The target is a DUF5678 domain-containing protein from an unclassified member of Candidatus Altiarchaeales, or possibly one domain of that protein. Its site combines a helical face of hydrophobic and charged side chains with a neighbouring strand and the C-terminal tail.

Target sequence: MESYLNIHEGALKDFREDVKYFIDHKDELTEKYPNNWVGIYHHRVVGVNKDLNTLIGDLAKHGISPGKAVVEYLSTKETIMIL

Starting binder, a nanobody: QVQLVESGGGPVEAGGSLRLSCAASGRTSGYYLMAWFRQAPGKEREFLSVLTRGGPAASIADSVKGRFTMSRDPAKITVYLQMNGLKPEDTAVYYCAADKVVGSNDDDDDDDLIDWGQGTQVTVSS

Predicted complex (target, then binder):
């Protein structure tokens, strides 16, 4: 079986599980931090900031590569990419 | 299901650049991770990059870090793979993938399915 789990189980699985965390907590996080960027890494909120570049810098300071974290915008507007 | 169409492949000389595109279509209420993979002749499919739906940052494989960059156009349902400093070992079929993610209280069978494009050939000559 050539599923993505067999090819890149660790890295993609971590991303996928952190996206699940975001989906599960999106409404709570948006109510708490409206119109902020959130960083999620290993099932934890690891940063919140109104400015994306600041959040990315904070992640790097704490040893978290920004490309390894799930970074999402907590929009109070009803606009979601189809994908 | 998401339909994916890759484009932008072709022959290129070593040291050159290519920009691959993946156009996504299909109406769904799911959250999808978009990713690039490649498969060289006789080798297993190799993960290259993944981008979250709402985030601007991408995770990228160490083998191509510094040379390949994944991005998206928020105004379009399109993701890109910018490939610079191409080498003959980059010769492969490049695939776009969409991986649906569901919440923890959702046990949809589609949670483990990946939608794949048909691929686009990149051939790097020395």
């Amino acid at each position: 079986m050539e599923s993505y789990l067999n090819i890149h189980e660790g890295a993609l699985k971590d991303f996928r599980e952190d996206v699940k965390y975001f989906i599960d907590h999106k409404d709570e996080l948006t109510e708490k931090y409206p119109n902020n960027w959130v960083g999620i890494y290993h099932h934890r909120v690891v940063g919140v900031n109104k400015d994306l570049n600041t959040l990315i810098g904070d992640l790097a300071k704490h040893g978290i590569s920004p490309g390894k974290a799930v970074v999402e915008y907590l929009s109070t507007k009803e606009t979601i990419m189809i994908l | 299901q998401v339909q994916l169409v890759e484009s932008g492949g072709g022959p290129v000389e070593a040291g050159g650049s290519l920009r691959l595109s993946c156009a996504a279509s299909g109406r769904t209420s799911g959250y999808y991770l978009m990713a690039w993979f490649r498969q060289a002749p006789g080798k297993e499919r190799e993960f290259l990059s993944v981008l979250t739906r709402g985030g601007p940052a991408a995770s990228i494989a160490d083998s191509v870090k510094g040379r390949f960059t994944m991005s998206r156009d928020p105004a379009k349902i399109t993701v890109y793979l910018q490939m610079n400093g191409l080498k003959p070992e980059d010769t492969a079929v490049y695939y776009c993938a969409a991986d649906k993610v569901v919440g923890s209280n959702d046990d949809d069978d589609d949670d483990d399915l990946i939608d794949w494009g048909q691929g686009t050939q990149v051939t790097v000559s020395s």

Numbering is sequential along each chain, and residues belong to the binder unless assigned to the target. All structures and outcomes here are predictions from a structural model, plausible but untested by experiment. Each variant is made from, and compared with, the best design so far, called the working design.

## Variant 1

Tyrosine 32 to arginine and threonine 52 to arginine replace residues resting on target Leu83 and on target Phe15 and Val70, respectively. Glycine 55 to valine alters a backbone partner of target Val71, while valine 102 to threonine is peripheral. Predicted affinity is far lower, and no reliable pose emerges. Arginine may suit the hydrophobic surface poorly, though no mutation is tested alone.

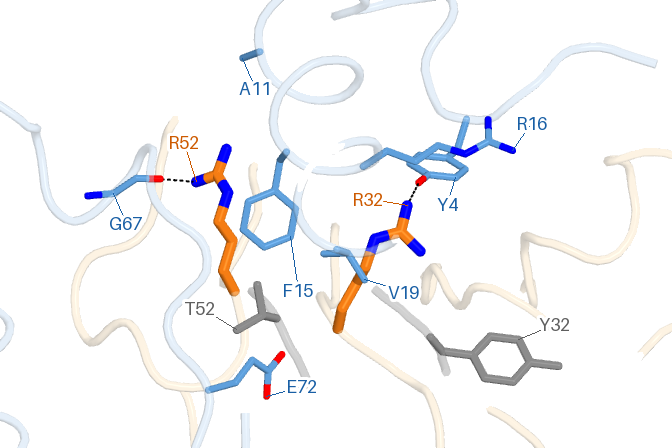
Threonine 52 and tyrosine 32 to arginine, with old side chains gray, new ones orange, and target residues including Phe15 and Glu72 blue. The close-ups each come from a single predicted structure, whose polar contacts are dashed; the text goes by what most predictions agree on, which may be fewer bonds.

## Variant 2

Tyrosine 32 to asparagine and glycine 55 to phenylalanine revisit the contacts with target Leu83 and Val71. The pair comes out far behind in the prediction, without a credible placement. The backbone hydrogen bond at position 55 may leave little room for a side chain.

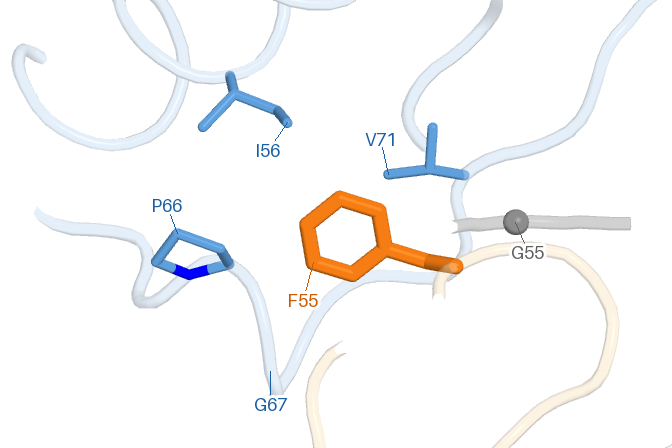
Glycine 55 to phenylalanine, near target Pro66 and Val71.

## Variant 3

Glycine 54 to asparagine, glycine 55 to glutamate and proline 56 to aspartate rewrite the CDR2 segment lying along target Val71 and Glu72. The result is inferior by the score, and its pose is uncertain. Two new acids near target Glu72 could be repelled.

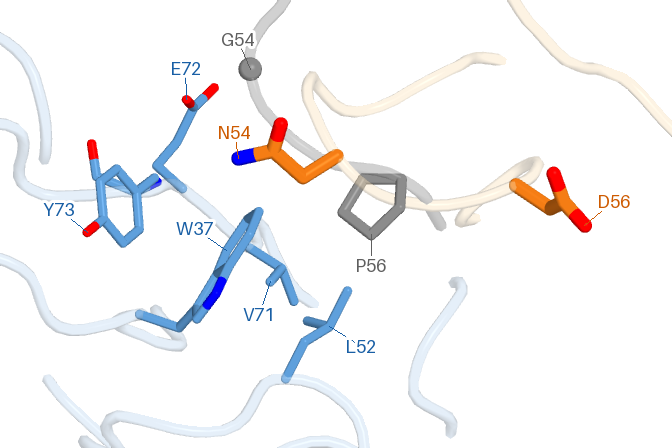
Glycine 54 to asparagine and proline 56 to aspartate, overlaid on the earlier pose beside target Val71 and Glu72.

## Variant 4

Glycine 54 to glutamine adds a side chain where the backbone bonds to target Glu72, and serine 59 to threonine changes a residue grazing target Gly67. Predicted affinity is higher, and this becomes the working design. The pose shifts, with Gln54 hydrogen-bonding to target Glu72 and the backbone of target Tyr73. Since Thr59 still only grazes the surface, glutamine's reach is a plausible but unproven explanation.

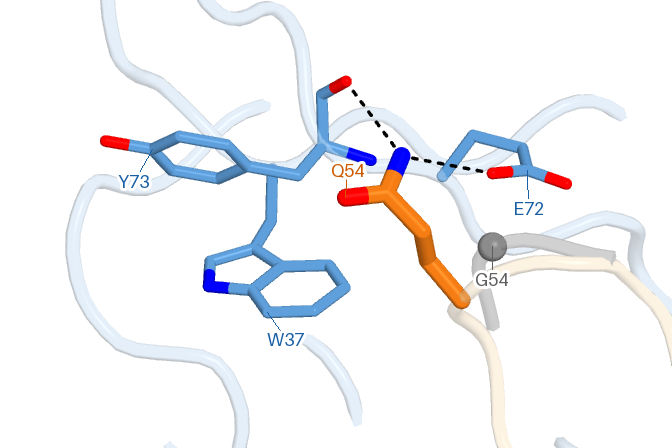
Glycine 54 to glutamine, with target Trp37, Glu72 and Tyr73.

## Variant 5

Tyrosine 31 to leucine removes a ring that contacts target Val19, Phe22 and Ile23 and hydrogen-bonds to target Glu72. Leucine 33 to histidine faces target Phe15 and Val19. Glycine 103 to glutamate and serine 104 to tyrosine lie by target Asp24, the serine's hydrogen-bond partner. By the score this variant is far inferior, and it cannot be placed reliably. Both packing and polar pairing probably suffer.

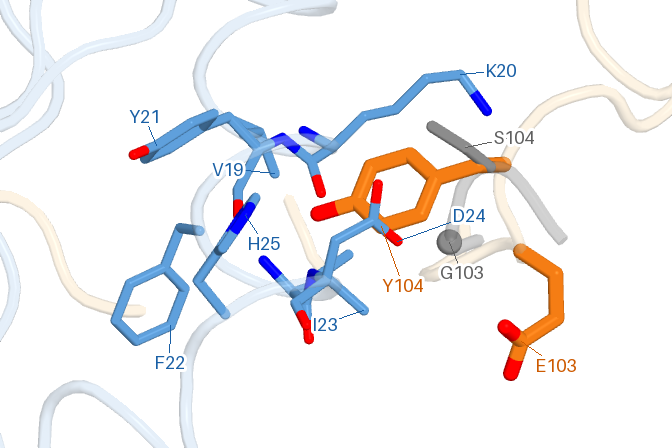
Serine 104 to tyrosine and glycine 103 to glutamate, overlaid on the earlier pose near target Lys20 and Asp24.

## Variant 6

Leucine 33 to asparagine changes the partner of target Phe15 and Val19, while alanine 57 to glycine affects no lasting contact. Predicted affinity is much lower, with no clear pose. An amide is probably a poor match for these nonpolar neighbours, and glycine may loosen CDR2.

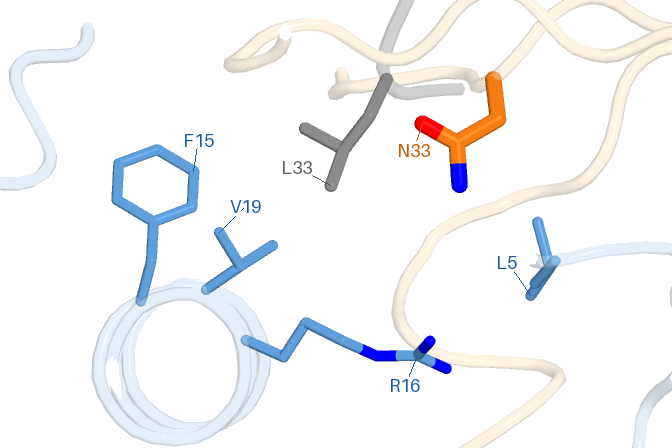
Leucine 33 to asparagine, beside target Phe15 and Val19.

## Variant 7

Leucine 33 to threonine, at the same patch, accompanies aspartate 111 to serine, which removes salt bridges to target Arg16 and Lys20, and isoleucine 114 to glutamate, at a glancing contact with target Ile7. The variant comes out behind in the prediction. Thr33 only brushes the patch, the other two make no stable contact, and Gln54 loses its bond to target Tyr73. Thinner hydrophobic packing may contribute.

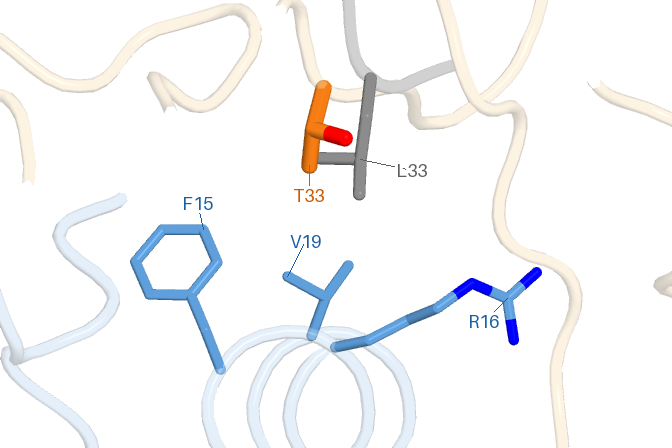
Leucine 33 to threonine, with target Phe15, Arg16 and Val19.

## Variant 8

Tyrosine 31 to phenylalanine and leucine 33 to alanine trim two residues on target Val19. Threonine 28 to glycine and proline 56 to serine alter contacts with target Leu83 and Val71. The combination is far inferior by the score and has no dependable pose. Losing both leucine's bulk and the hydroxyl that bonds to target Glu72 may be costly.

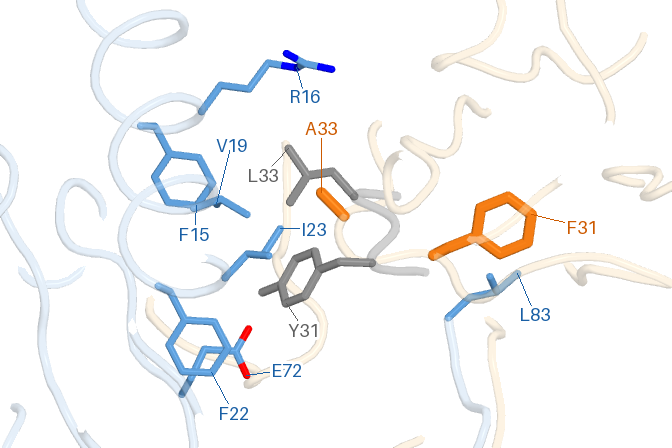
Tyrosine 31 to phenylalanine and leucine 33 to alanine, overlaid on the earlier pose with target Phe15, Val19 and Glu72.

## Variant 9

Threonine 59 to tyrosine enlarges the residue skimming target Gly67, and aspartate 111 to tryptophan removes the bridges to target Arg16 and Lys20. Predicted affinity is essentially unchanged, so the working design stays. Tyr59 reaches target Ala11 and Lys68, Trp111 finds no steady partner, and Asp110 takes over the bridge to target Lys20. Gains and losses may cancel.

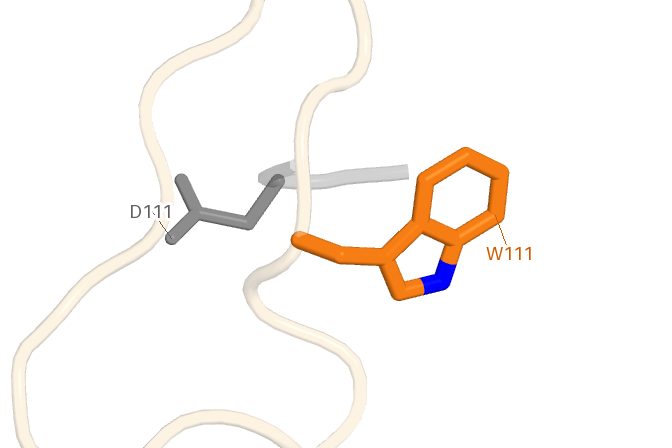
Aspartate 111 to tryptophan, with the old binder overlaid on the new pose and no target residue close enough to draw.

## Variant 10

Leucine 33 to phenylalanine acts at target Phe15 and Val19, and proline 56 to valine at target Val71. The prediction puts this variant far behind, its placement unresolved. Both residues remain hydrophobic, which suggests that shape or loop geometry also matters.

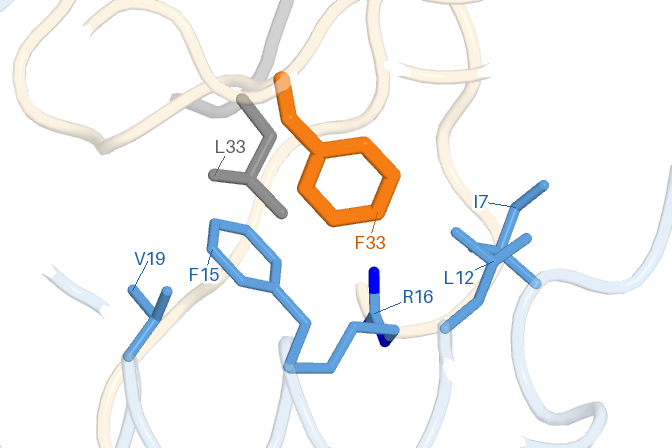
Leucine 33 to phenylalanine, near target Leu12, Phe15 and Val19.

## Variant 11

Valine 50 to phenylalanine enlarges a neighbour of target Phe15, and valine 101 to tryptophan enlarges one nestled among target Arg16, Val19, Lys20 and Ile23. Tyrosine 32 to arginine and serine 104 to tyrosine alter contacts with target Leu83 and Asp24. Predicted affinity is far lower, and no convincing complex forms. The added rings may overcrowd the helical face.

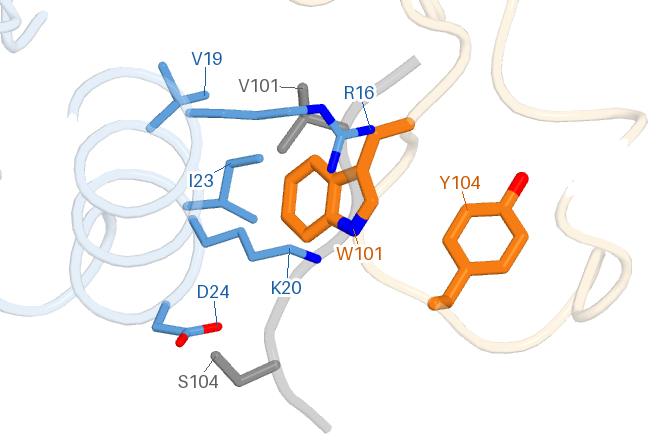
Valine 101 to tryptophan and serine 104 to tyrosine, overlaid on the earlier pose along target Lys20, Ile23 and Asp24.

## Variant 12

Tyrosine 31 to phenylalanine and serine 104 to histidine remove hydroxyls from the partners of target Glu72 and Asp24. Threonine 52 to lysine changes a residue against target Phe15. This set is far inferior by the score, with an uncertain pose. Lost hydrogen bonds or a buried charge could be responsible.

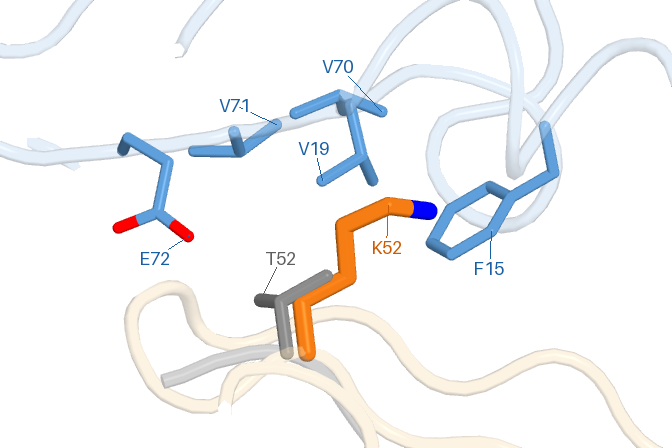
Threonine 52 to lysine, overlaid on the earlier pose near target Phe15, Val70 and Glu72.

## Variant 13

Proline 56 to threonine and threonine 59 to leucine change residues by target Val71 and Gly67, while aspartate 111 to asparagine neutralizes the partner of target Arg16 and Lys20. The variant comes out ahead in the prediction and becomes the working design. Thr56 meets target Trp37 and Leu52, Leu59 covers target Ala11, Phe15 and Gly67, and Arg53 gains a salt bridge to target Glu72. Asn111 has no lasting contact, so broader CDR2 engagement seems to outweigh the lost bridges.

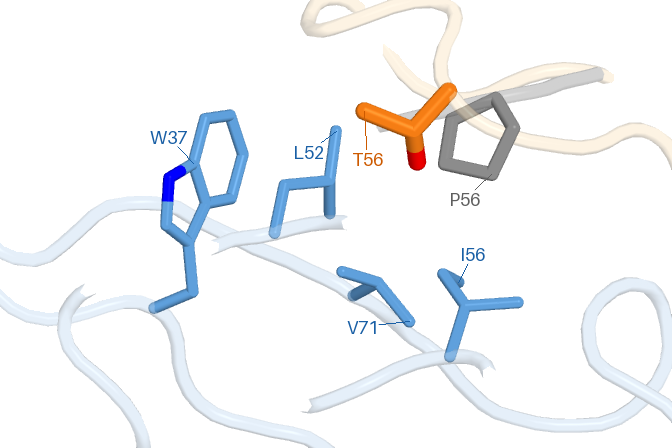
Proline 56 to threonine, with target Trp37, Leu52 and Val71.

## Variant 14

Threonine 56 to isoleucine sits against target Trp37 and Leu52. Lysine 100 to threonine alters a residue whose backbone bonds to target Arg16, and glycine 103 to tyrosine one that brushes target Ile23 and Asp24. Predicted affinity is much lower. Ile56 keeps the same partners and Tyr103 reaches target Lys20, but the backbone bond disappears and Tyr31 loses target Val19, Phe22 and its hydrogen bond to target Glu72. The CDR3 changes may unseat CDR1 indirectly.

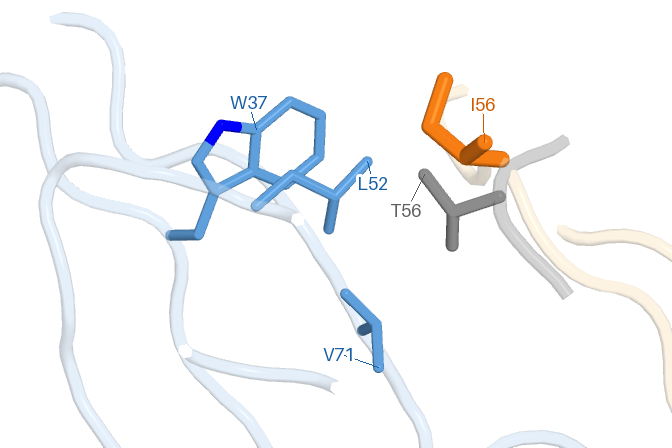
Threonine 56 to isoleucine, beside target Trp37, Leu52 and Val71.

## Variant 15

Threonine 56 to proline restores the original residue near target Trp37 and Leu52, and alanine 57 to isoleucine enlarges the neighbour of target Pro66. Alanine 58 to proline and valine 102 to threonine affect faint contacts, with target Gly67 and with target Lys20 and Ile23. The variant is superior by the score, and all four mutations enter the working design. Pro56 lies against target Leu52 and Val71, while Ile57 spans target Ile56, Pro66 and Gly67. Positions 58 and 102 stay marginal. Added hydrophobic contact and a stiffer loop may both help.

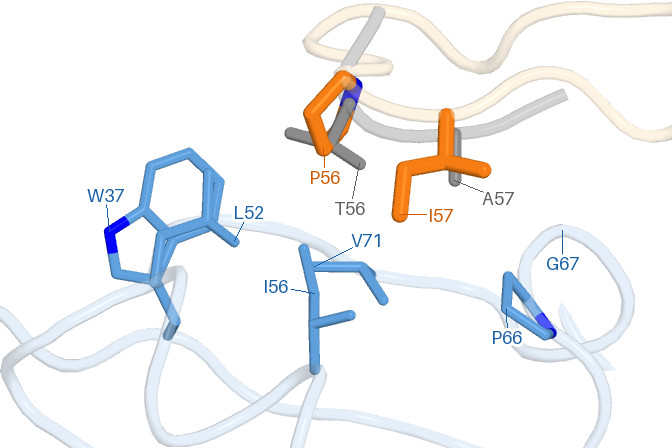
Threonine 56 to proline and alanine 57 to isoleucine, with target Leu52, Ile56, Pro66 and Val71.

## Variant 16

Leucine 33 to phenylalanine and threonine 52 to arginine enlarge two neighbours of target Phe15. Isoleucine 57 to glycine strips the side chain from target Ile56 and Pro66, and threonine 28 to isoleucine lies at the fringe of the target's tail. The design falls far behind in the prediction and lacks a trustworthy pose. Crowding around target Phe15 would fit the earlier results.

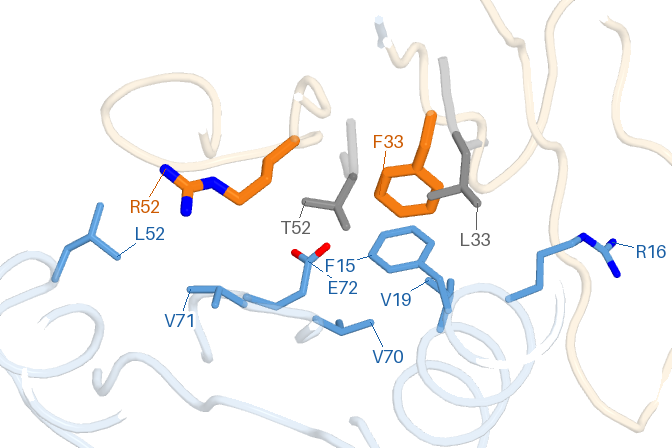
Threonine 52 to arginine and leucine 33 to phenylalanine, around target Phe15, Val19 and Val70.

## Variant 17

Tyrosine 31 to asparagine shortens the residue linking the target's helix and Glu72. Isoleucine 57 to tyrosine faces target Ile56, Pro66 and Gly67, and leucine 59 to glutamate faces target Ala11, Phe15, Gly67 and Lys68. Predicted affinity is far lower. Asn31 retains only target Ile23, Tyr57 loses target Gly67, and Glu59 keeps only target Lys68, now through a salt bridge. That charge pair apparently cannot replace the lost packing.

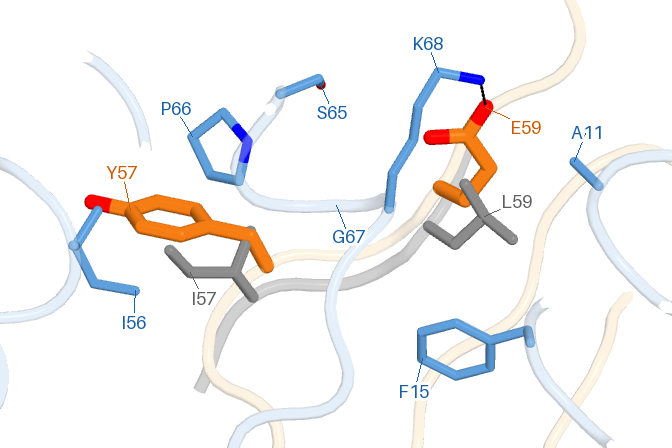
Leucine 59 to glutamate and isoleucine 57 to tyrosine, with target Phe15, Pro66 and Lys68.

## Variant 18

Arginine 53 to tyrosine and glutamine 54 to leucine replace two polar partners of target Glu72. Threonine 52 to methionine and valine 101 to tryptophan add bulk at target Phe15 and Val19, respectively. By the score, the result is far inferior. The pose shifts: Met52 reaches target Val19 and Phe22, which Tyr31 loses, Tyr53 and Leu54 touch the target's tail, and Trp101 keeps only target Lys20. Displacing Tyr31 and losing the polar pairing probably both count.

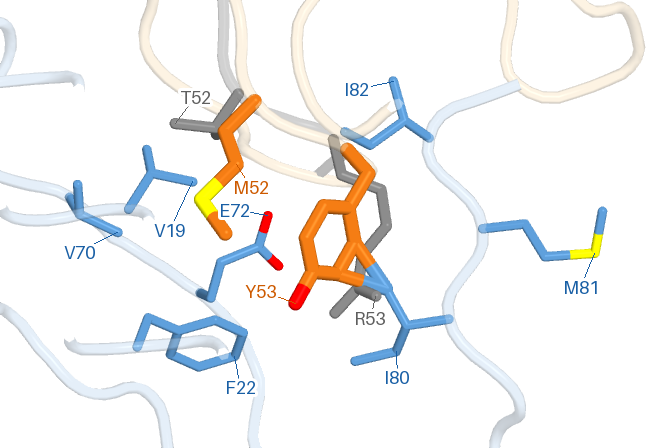
Arginine 53 to tyrosine and threonine 52 to methionine, near target Phe22, Glu72 and Met81.

## The resulting design

Variant 15 is the best overall, far ahead of the start in the prediction, although its interface is modelled with only moderate confidence. It differs from the start at Gln54, Ile57, Pro58, Leu59, Thr102 and Asn111.

Final sequence: QVQLVESGGGPVEAGGSLRLSCAASGRTSGYYLMAWFRQAPGKEREFLSVLTRQGPIPLIADSVKGRFTMSRDPAKITVYLQMNGLKPEDTAVYYCAADKVTGSNDDDDDNDLIDWGQGTQVTVSS

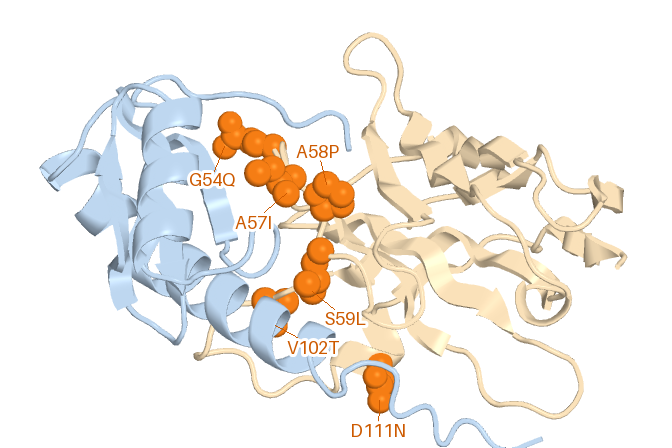
The final complex, with the target pale blue, the binder pale orange and side chains that differ from the start as orange spheres.

Because mutations always come in groups, preferences at single positions are inferences. On the target's helical face, the predictions favor keeping Tyr31, with both ring and hydroxyl, modestly sized Leu33, Val50, Thr52 and Val101 around target Phe15 and Val19, and Ser104 beside target Asp24. In CDR2 they favor polar Arg53 and Gln54 at target Glu72, glycine at 55, and nonpolar Pro56, Ile57 and Leu59 over the adjoining hydrophobic surface.

The salt bridges from position 111 appear dispensable. The predictions disfavor long or charged residues at 52, side chains at 55, smaller, polar or aromatic replacements for Leu33, bulky rings at 101 and 104, and changes that pull Tyr31 off the helix.